Target, adenylylsulfate kinase from Bacilli: MAKILGGSVLKTKVIVISGVTASGKTTLINALSDTVENAYVLSFDDYSIDALPSAPSHAFLLKNFNVAVNLFDITQLMKDFFSVNAQGKFNYIFIDFPFGYLHDDLKPFIDIVIYLKTPLDVCFARQVIRDYSYSQGESIIKWAHNYLNNVRPLFIEHEKNVSASSDYLLDGTHSVDEQIQKLKKLKVI

Starting minibinder: MKMTKEELIKRIREEKERLKKLGYGKPEFRRFLVKIQDEIADAYDYSSEEAADLYTIIQVRYYM

Modelled complex:
Amino acid sequence: MAKILGGSVLKTKVIVISGVTASGKTTLINALSDTVENAYVLSFDDYSIDALPSAPSHAFLLKNFNVAVNLFDITQLMKDFFSVNAQGKFNYIFIDFPFGYLHDDLKPFIDIVIYLKTPLDVCFARQVIRDYSYSQGESIIKWAHNYLNNVRPLFIEHEKNVSASSDYLLDGTHSVDEQIQKLKKLKVI
Amino acid sequence: MKMTKEELIKRIREEKERLKKLGYGKPEFRRFLVKIQDEIADAYDYSSEEAADLYTIIQVRYYM
């Protein structure tokens, strides 16, 4: 229920940011939170441990991505979302959520999904820099093998299915300032 | 050494809690995940469906 403040009812705008690993989601969300007034941020990352026991198989994700993503249990994310939203204190709730509109538990409460579309080779390079800077070269070669065999096919399915239902696409190779200006032009913020 | 999905989830929970108690954050946790990925790569063929499921758990939790 929207909070009444000074005799008016405030409606919080719920904006989901989706994209693959190392696409730039965290950087964008931090900048958005700094740009607007009274934003709250939720991140799937903080609730992902609760979703893991029911996680779908790799094969199921590749075969039927949209059905498979609904196996992730997001009950704890939803509990905190309802608690925050009920406070009525925020103009925006930004949610770092990988599945866009595809998860039925969250879908009814989303106003806008933004897909941060970053070329997968850029995402790969960024992840190596971020996670493997202090690793032996052998670990990077193992990661590259795993990426080609398992991770990249999932990222292709993710981009295909999540971006297709998203309201707006952003280029993850553009600066964060350019991304924010585009969102302002679109009247998302 | 091969591990089950349940064993992986338990290790992730335990390591996240350990790092939190020590005041550590995402960089330390990512280094832990690199070690797990290396263990999986050492224990399994890259085309293994069992390994793919374990990698998907790691990827979804922290990479999607």

All structures and outcomes below were computed with a structural model and remain predictions, unverified by measurement.

## Mutant 1: M64→F

Carrying M64→F, the binder was predicted to bind about as well as the starting design. This C-terminal residue kept its backbone hydrogen bond to target K25, and the new ring lay against target P98, L154 and H158. Binder Y62 also gained a hydrogen bond to target D131. The added contacts brought no evident benefit, and methionine was retained.

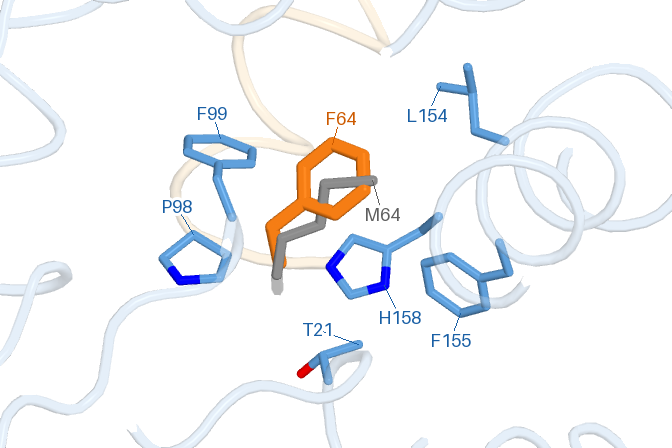
M64→F near target P98, L154 and H158, with the old side chain in gray, the new one in orange and target residues in blue. The close-ups each come from a single predicted structure, whose polar contacts are dashed; the text follows the consensus of the predictions, so the two can differ.

## Mutant 2: K5→I and A41→Q

Together, K5→I and A41→Q weakened predicted binding and were not kept. In binder helix 1, K5 had hydrogen-bonded to the backbone of target A55, whereas isoleucine, with no side-chain donor, found no stable partner. In helix 2, Q41 preserved alanine's contact with target K142 and reached target N146, but binder D38 no longer rested against target S139 and K142. Either swap could have caused the decline.

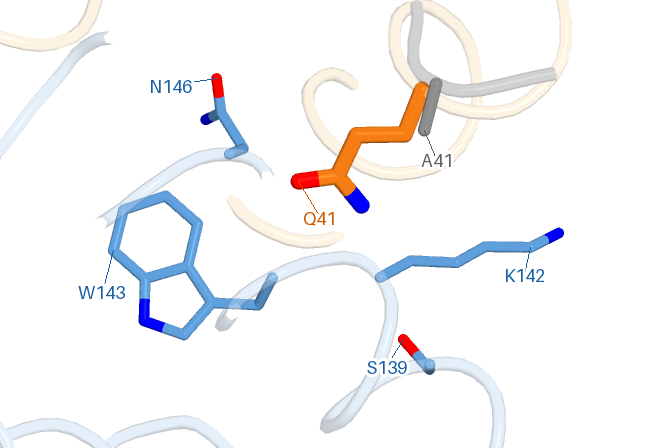
A41→Q beside target S139, K142, W143 and N146.

## Mutant 3: R13→A

For R13→A, the predicted outcome was essentially unchanged affinity. The long arginine side chain in helix 1 had leaned on target I49, which alanine only grazed. That contact therefore seemed to contribute little, and the swap was not carried forward.

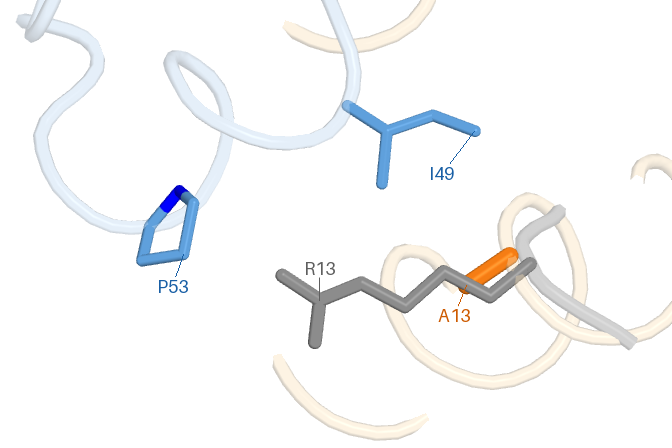
R13→A near target I49 and P53.

## Mutant 4: R61→L

With R61→L, the binder was predicted to grip the target better. Arginine in helix 3 had touched and hydrogen-bonded to target S48. Leucine gave up the bond but settled against target S48, I49 and L52. Covering the two aliphatic residues with a nonpolar side chain was probably worth more than the lost polar interaction. This mutant became the best design so far.

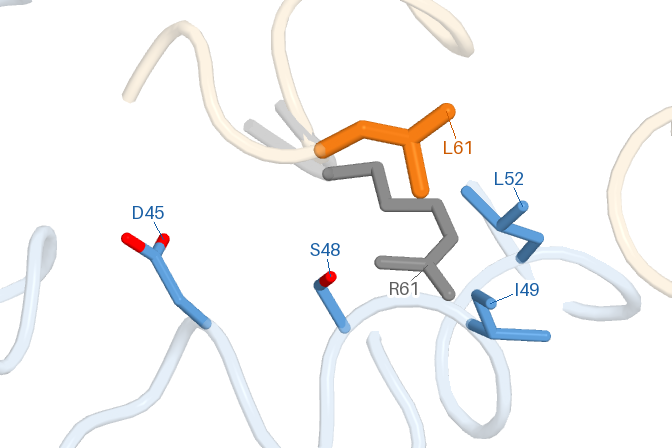
R61→L among target D45, S48, I49 and L52.

## Mutant 5: I12→Q and A52→I

The mutant with I12→Q and A52→I behaved in the model as a far poorer binder than the best design so far and was discarded. Binder I12 had contacted target I49, and binder A52 had contacted target H58. The mutant could not be placed reliably on the target, so its contacts were unknown. A polar group facing target I49 or a branched side chain beside target H58 might have been responsible, but neither was tested alone.

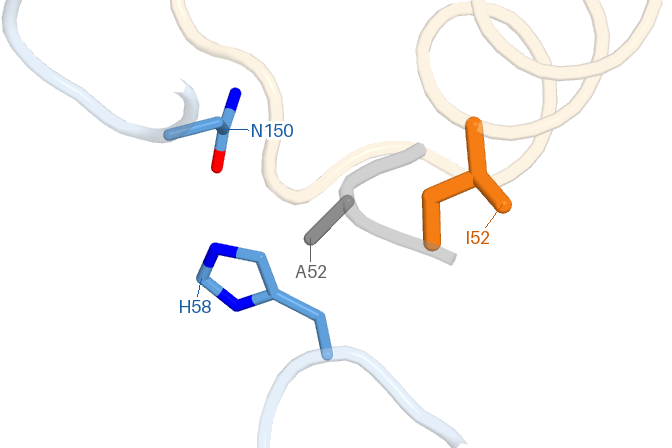
A52→I near target H58 and N150, with the mutant superimposed on the earlier design's pose.

## Mutant 6: I57→Y and Y63→N

Carrying I57→Y and Y63→N, the binder was predicted to bind more strongly than the best design so far. Y57 preserved isoleucine's contact with target L52 and extended to target A55. In the binder's C-terminal loop, Y63 had rested on target T21. The smaller N63 instead hydrogen-bonded to target K25, D45 and D96, bonded to K25 through its backbone as well, and lay against target F44 and D45. Binder K5 also gained a hydrogen bond to the backbone of target L52.

An amide can both donate and accept hydrogen bonds, which plausibly suited this cluster of opposite charges, although the share of each swap was unresolved. Both were carried forward with R61→L.

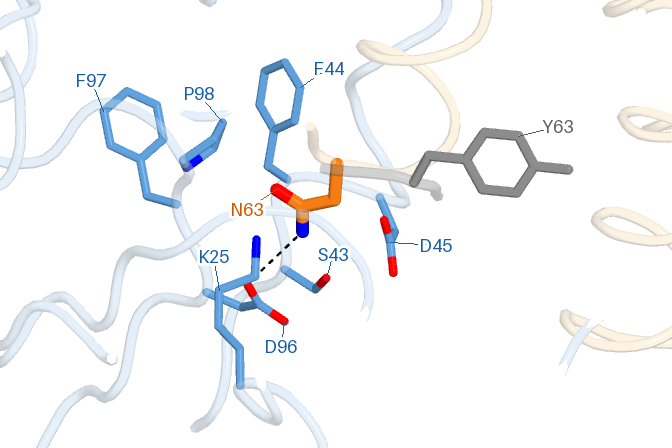
Y63→N among target K25, F44, D45 and D96, with the previous binder superimposed on the new pose.

## Mutant 7: Y46→I

Y46→I left predicted binding about the same and was not adopted. In the loop before helix 3, tyrosine had contacted target H145, N146 and N149 and made a backbone hydrogen bond to target N150. Isoleucine retained only H145 and N149. Elsewhere, binder N63 lost its side-chain bond to target K25, while binder K16 gained a bond to the backbone of target D45. The aromatic ring appeared dispensable.

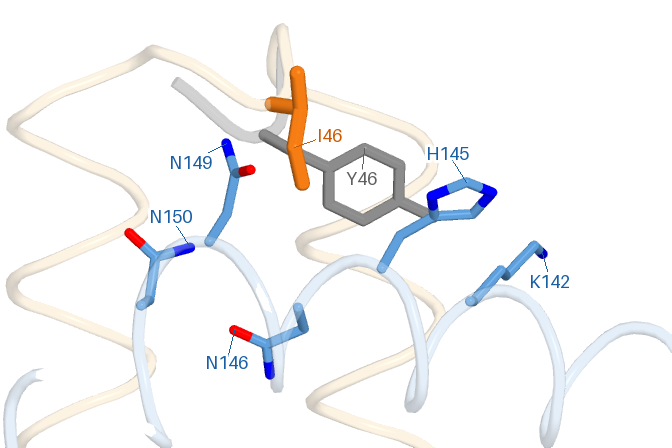
Y46→I beside target H145, N146, N149 and N150.

## Mutant 8: L61→Y and M64→E

For L61→Y with M64→E, the predicted outcome was a large loss of affinity, and both were dropped. Y61 touched the same target residues as leucine. M64 had occupied a largely nonpolar patch formed by target P98, F99, L154 and H158. Glutamate left that patch and formed a salt bridge with target R130, but also approached the negative charge of target D45. Lost hydrophobic contact and repulsion may have outweighed the bridge, though the bulkier Y61 could also have contributed.

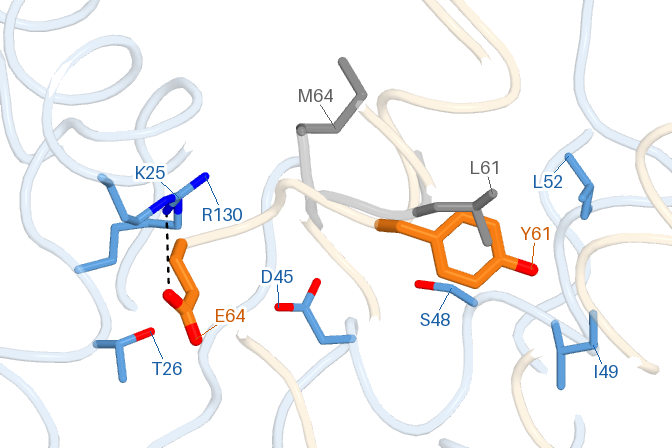
M64→E and L61→Y near target T26, D45, I49, L52 and R130, with the previous binder superimposed on the new pose.

## Mutant 9: Y46→Q and M64→F

With Y46→Q and M64→F, the modelled grip on the target was about the same, and neither swap was kept. Q46 only brushed target H145 and N149, giving up most of tyrosine's contacts. F64 preserved methionine's nonpolar contacts and its backbone bond to target T21, and also reached target F65. The result agreed with the earlier single swaps, in which position 46 tolerated change and phenylalanine stood in for methionine.

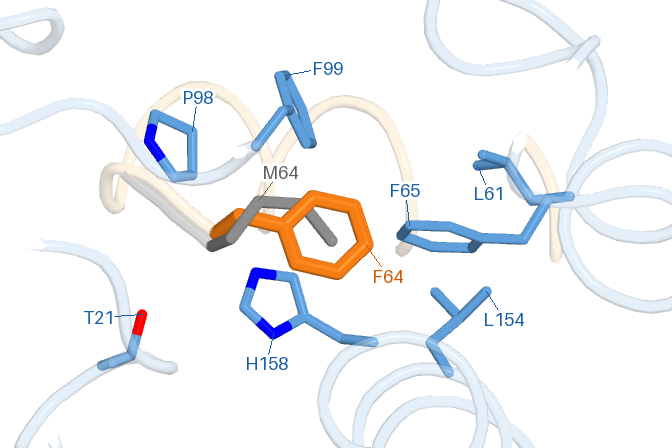
M64→F among target T21, F65, P98, F99, L154 and H158.

## Mutant 10: R30→W

Mutant R30→W behaved in the model much like the best design so far and did not replace it. Arginine in helix 2 had formed a salt bridge with target D131 while lying close to the positive charge of target R130. Tryptophan simply rested against R130. Removing an attraction and a repulsion together may have left the balance unchanged.

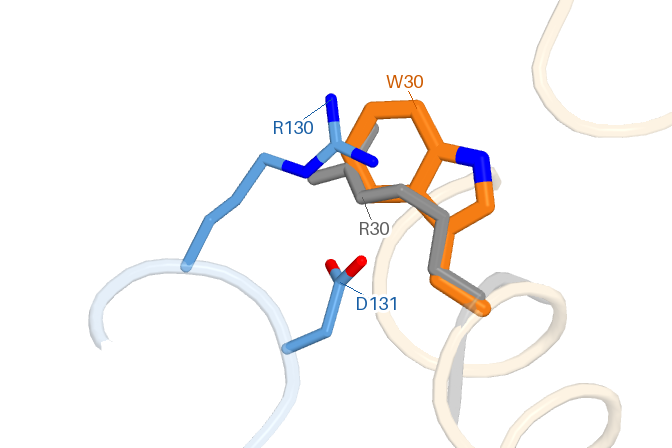
R30→W beside target R130 and D131.

## Mutant 11: Q59→M and Y62→F

Carrying Q59→M and Y62→F, the binder was expected to bind much as the best design so far did. In helix 3, M59 retained glutamine's contacts with target V151 and F155 and added target T21 and W143. Y62 had lain against target T21, whereas F62 bonded to it through the binder backbone. Binder R13 also gained a salt bridge with target D50. The contacts did not explain the lack of improvement, and neither swap was retained.

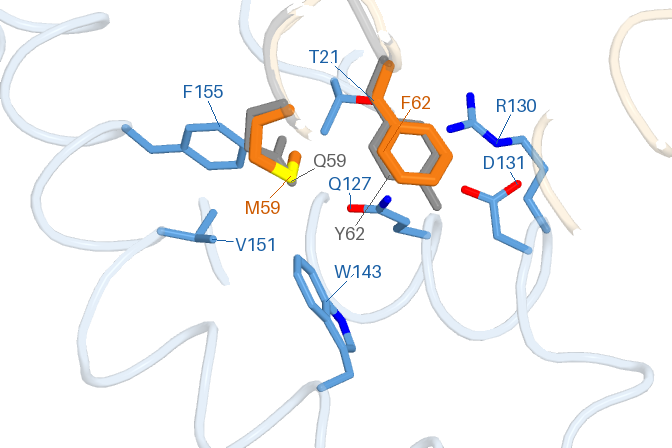
Q59→M and Y62→F near target T21, W143, V151 and F155.

## Mutant 12: K26→A

K26→A made no appreciable difference to computed binding and was not kept. Lysine in helix 2 had formed a salt bridge with target D45, while alanine made no lasting contact. Charged groups must shed water to pair, which may explain why this bridge seemed to add so little.

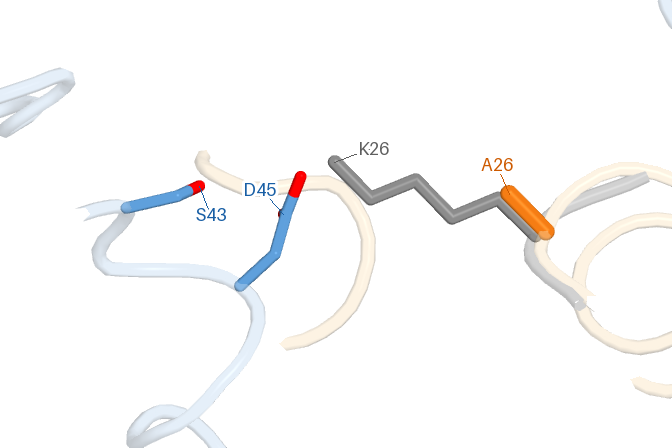
K26→A near target S43 and D45.

## Mutant 13: Y55→E and L61→F

For Y55→E with L61→F, the prediction was a loss of affinity, and the pair was set aside. In helix 3, E55 maintained tyrosine's contacts with target N146 and N150, hydrogen-bonded to N146 and reached target V151. F61 remained on target S48, I49 and L52, but binder K16 lost contact with I49 and binder V60 with L52. The ring may have displaced its neighbors, or the new charge may have been costly to bury.

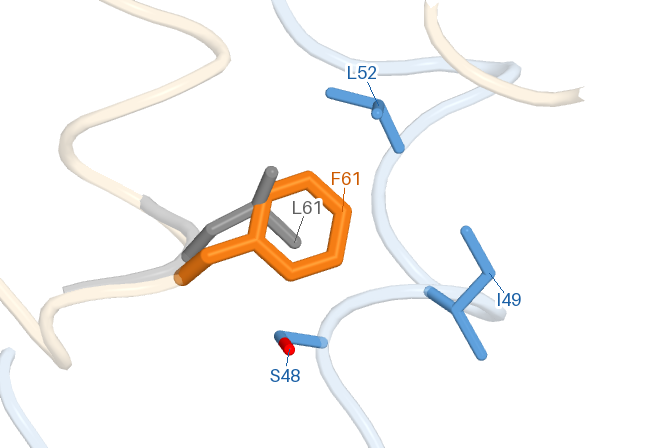
L61→F beside target S48, I49 and L52.

## Mutant 14: A52→R and L61→I

With A52→R and L61→I, the binder was predicted to hold the target about as well, and the best design so far stood. R52 kept alanine's contact with target H58 and added a hydrogen bond to target N150, while I61 covered the same residues as leucine. Binder Q37 lost its contacts with target Y132 and W143. A second aliphatic residue thus seemed acceptable at position 61, and the tolerance of arginine suggested that size alone at position 52 did not explain mutant 5.

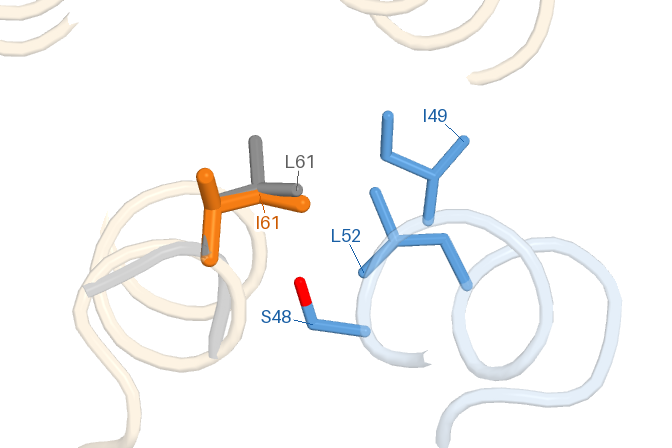
L61→I beside target S48, I49 and L52.

## Mutant 15: L61→F and N63→R

The mutant with L61→F and N63→R behaved in the model as a severely compromised binder and was rejected. R63 formed a salt bridge with target D96 but lost asparagine's hydrogen bonds to target K25 and D45 and its contact with target F44. F61 again kept leucine's partners, and binder K16 again parted from target I49. The decline exceeded that of mutant 13, which shared L61→F, hinting that the lost polar network mattered, although N63→R was not tested alone.

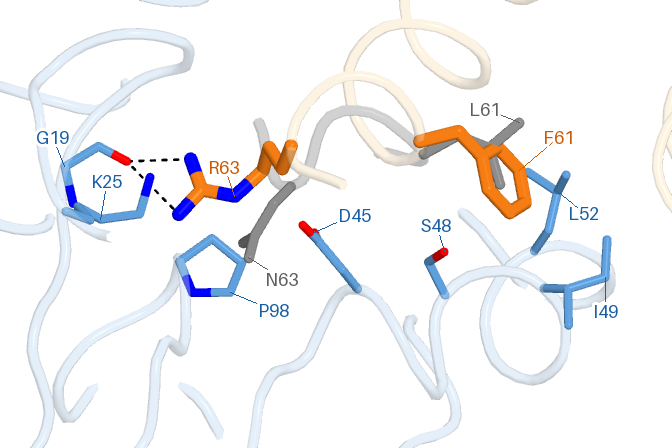
N63→R and L61→F near target K25, D45, S48, I49 and L52.

## Mutant 16: K5→S and M64→Y

Carrying K5→S and M64→Y, the binder was predicted to be weaker than the best design so far, and neither swap was kept. K5 had hydrogen-bonded to the backbone of target L52, P53 and A55, while the short serine made no persistent contact. Y64 stayed in the nonpolar patch, touched target F65 and hydrogen-bonded to the backbone of target L154. Mutant 2 had also lost K5 and declined, so the lysine probably mattered, but a penalty from the tyrosine hydroxyl could not be excluded.

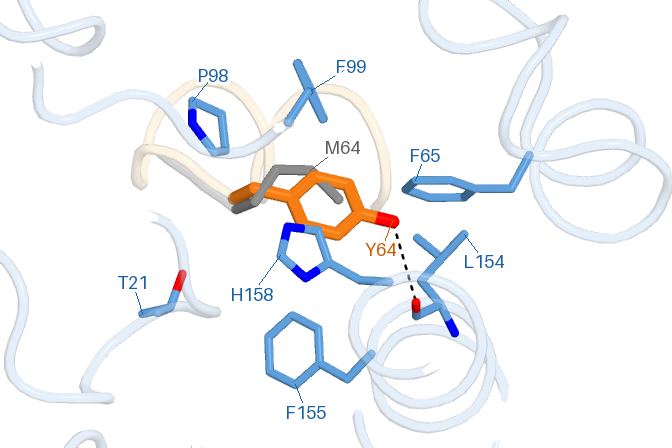
M64→Y among target F65, P98, F99, L154 and H158.

## Mutant 17: V34→S and V60→S

Together, V34→S and V60→S greatly weakened predicted binding and were discarded. V34 in helix 2 had contacted target D131 and Y132, and V60 in helix 3 had sat against target F44, L52 and F72. The model gave no dependable arrangement for the mutant complex. Small, polar serines would be expected to cover these mostly hydrophobic surfaces poorly, but the loss could not be assigned to either position.

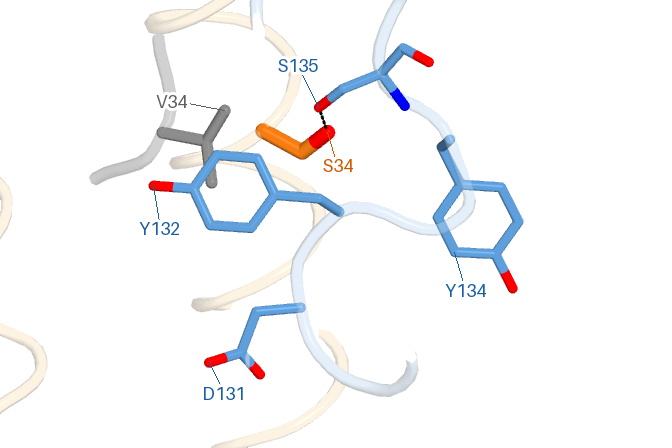
V34→S near target D131, Y132, Y134 and S135.

## Final design

The best design overall was mutant 6, which carried R61→L, I57→Y and Y63→N and was predicted to bind far better than the starting design.

Final sequence: MKMTKEELIKRIREEKERLKKLGYGKPEFRRFLVKIQDEIADAYDYSSEEAADLYTYIQVLYNM

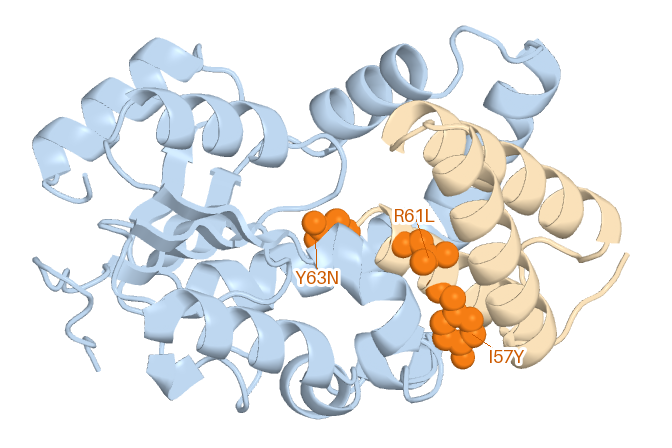
The final complex, with the target in pale blue, the binder in pale orange and the side chains that differ from the start as orange spheres.

The predictions favored an aliphatic side chain at binder position 61, against target S48, I49 and L52, where leucine gave the only gain traced to a single swap. They also favored tyrosine at 57, on target L52 and A55, combined with a compact amide at 63 that bonded to target K25, D45 and D96. Methionine or phenylalanine at 64 suited the patch around target P98 and L154. Paired swaps suggested, less firmly, keeping a long hydrogen-bond donor at binder position 5 and nonpolar residues at 12, 34 and 60.

Binder positions 13, 26, 30 and 46 tolerated the replacements tried, and extra contacts or salt bridges did not reliably raise predicted affinity. The changes to avoid, each seen only alongside another swap, included aromatic rings at 61, arginine at 63, glutamate at 64, removal of K5 and polar replacements for the binder's aliphatic contacts.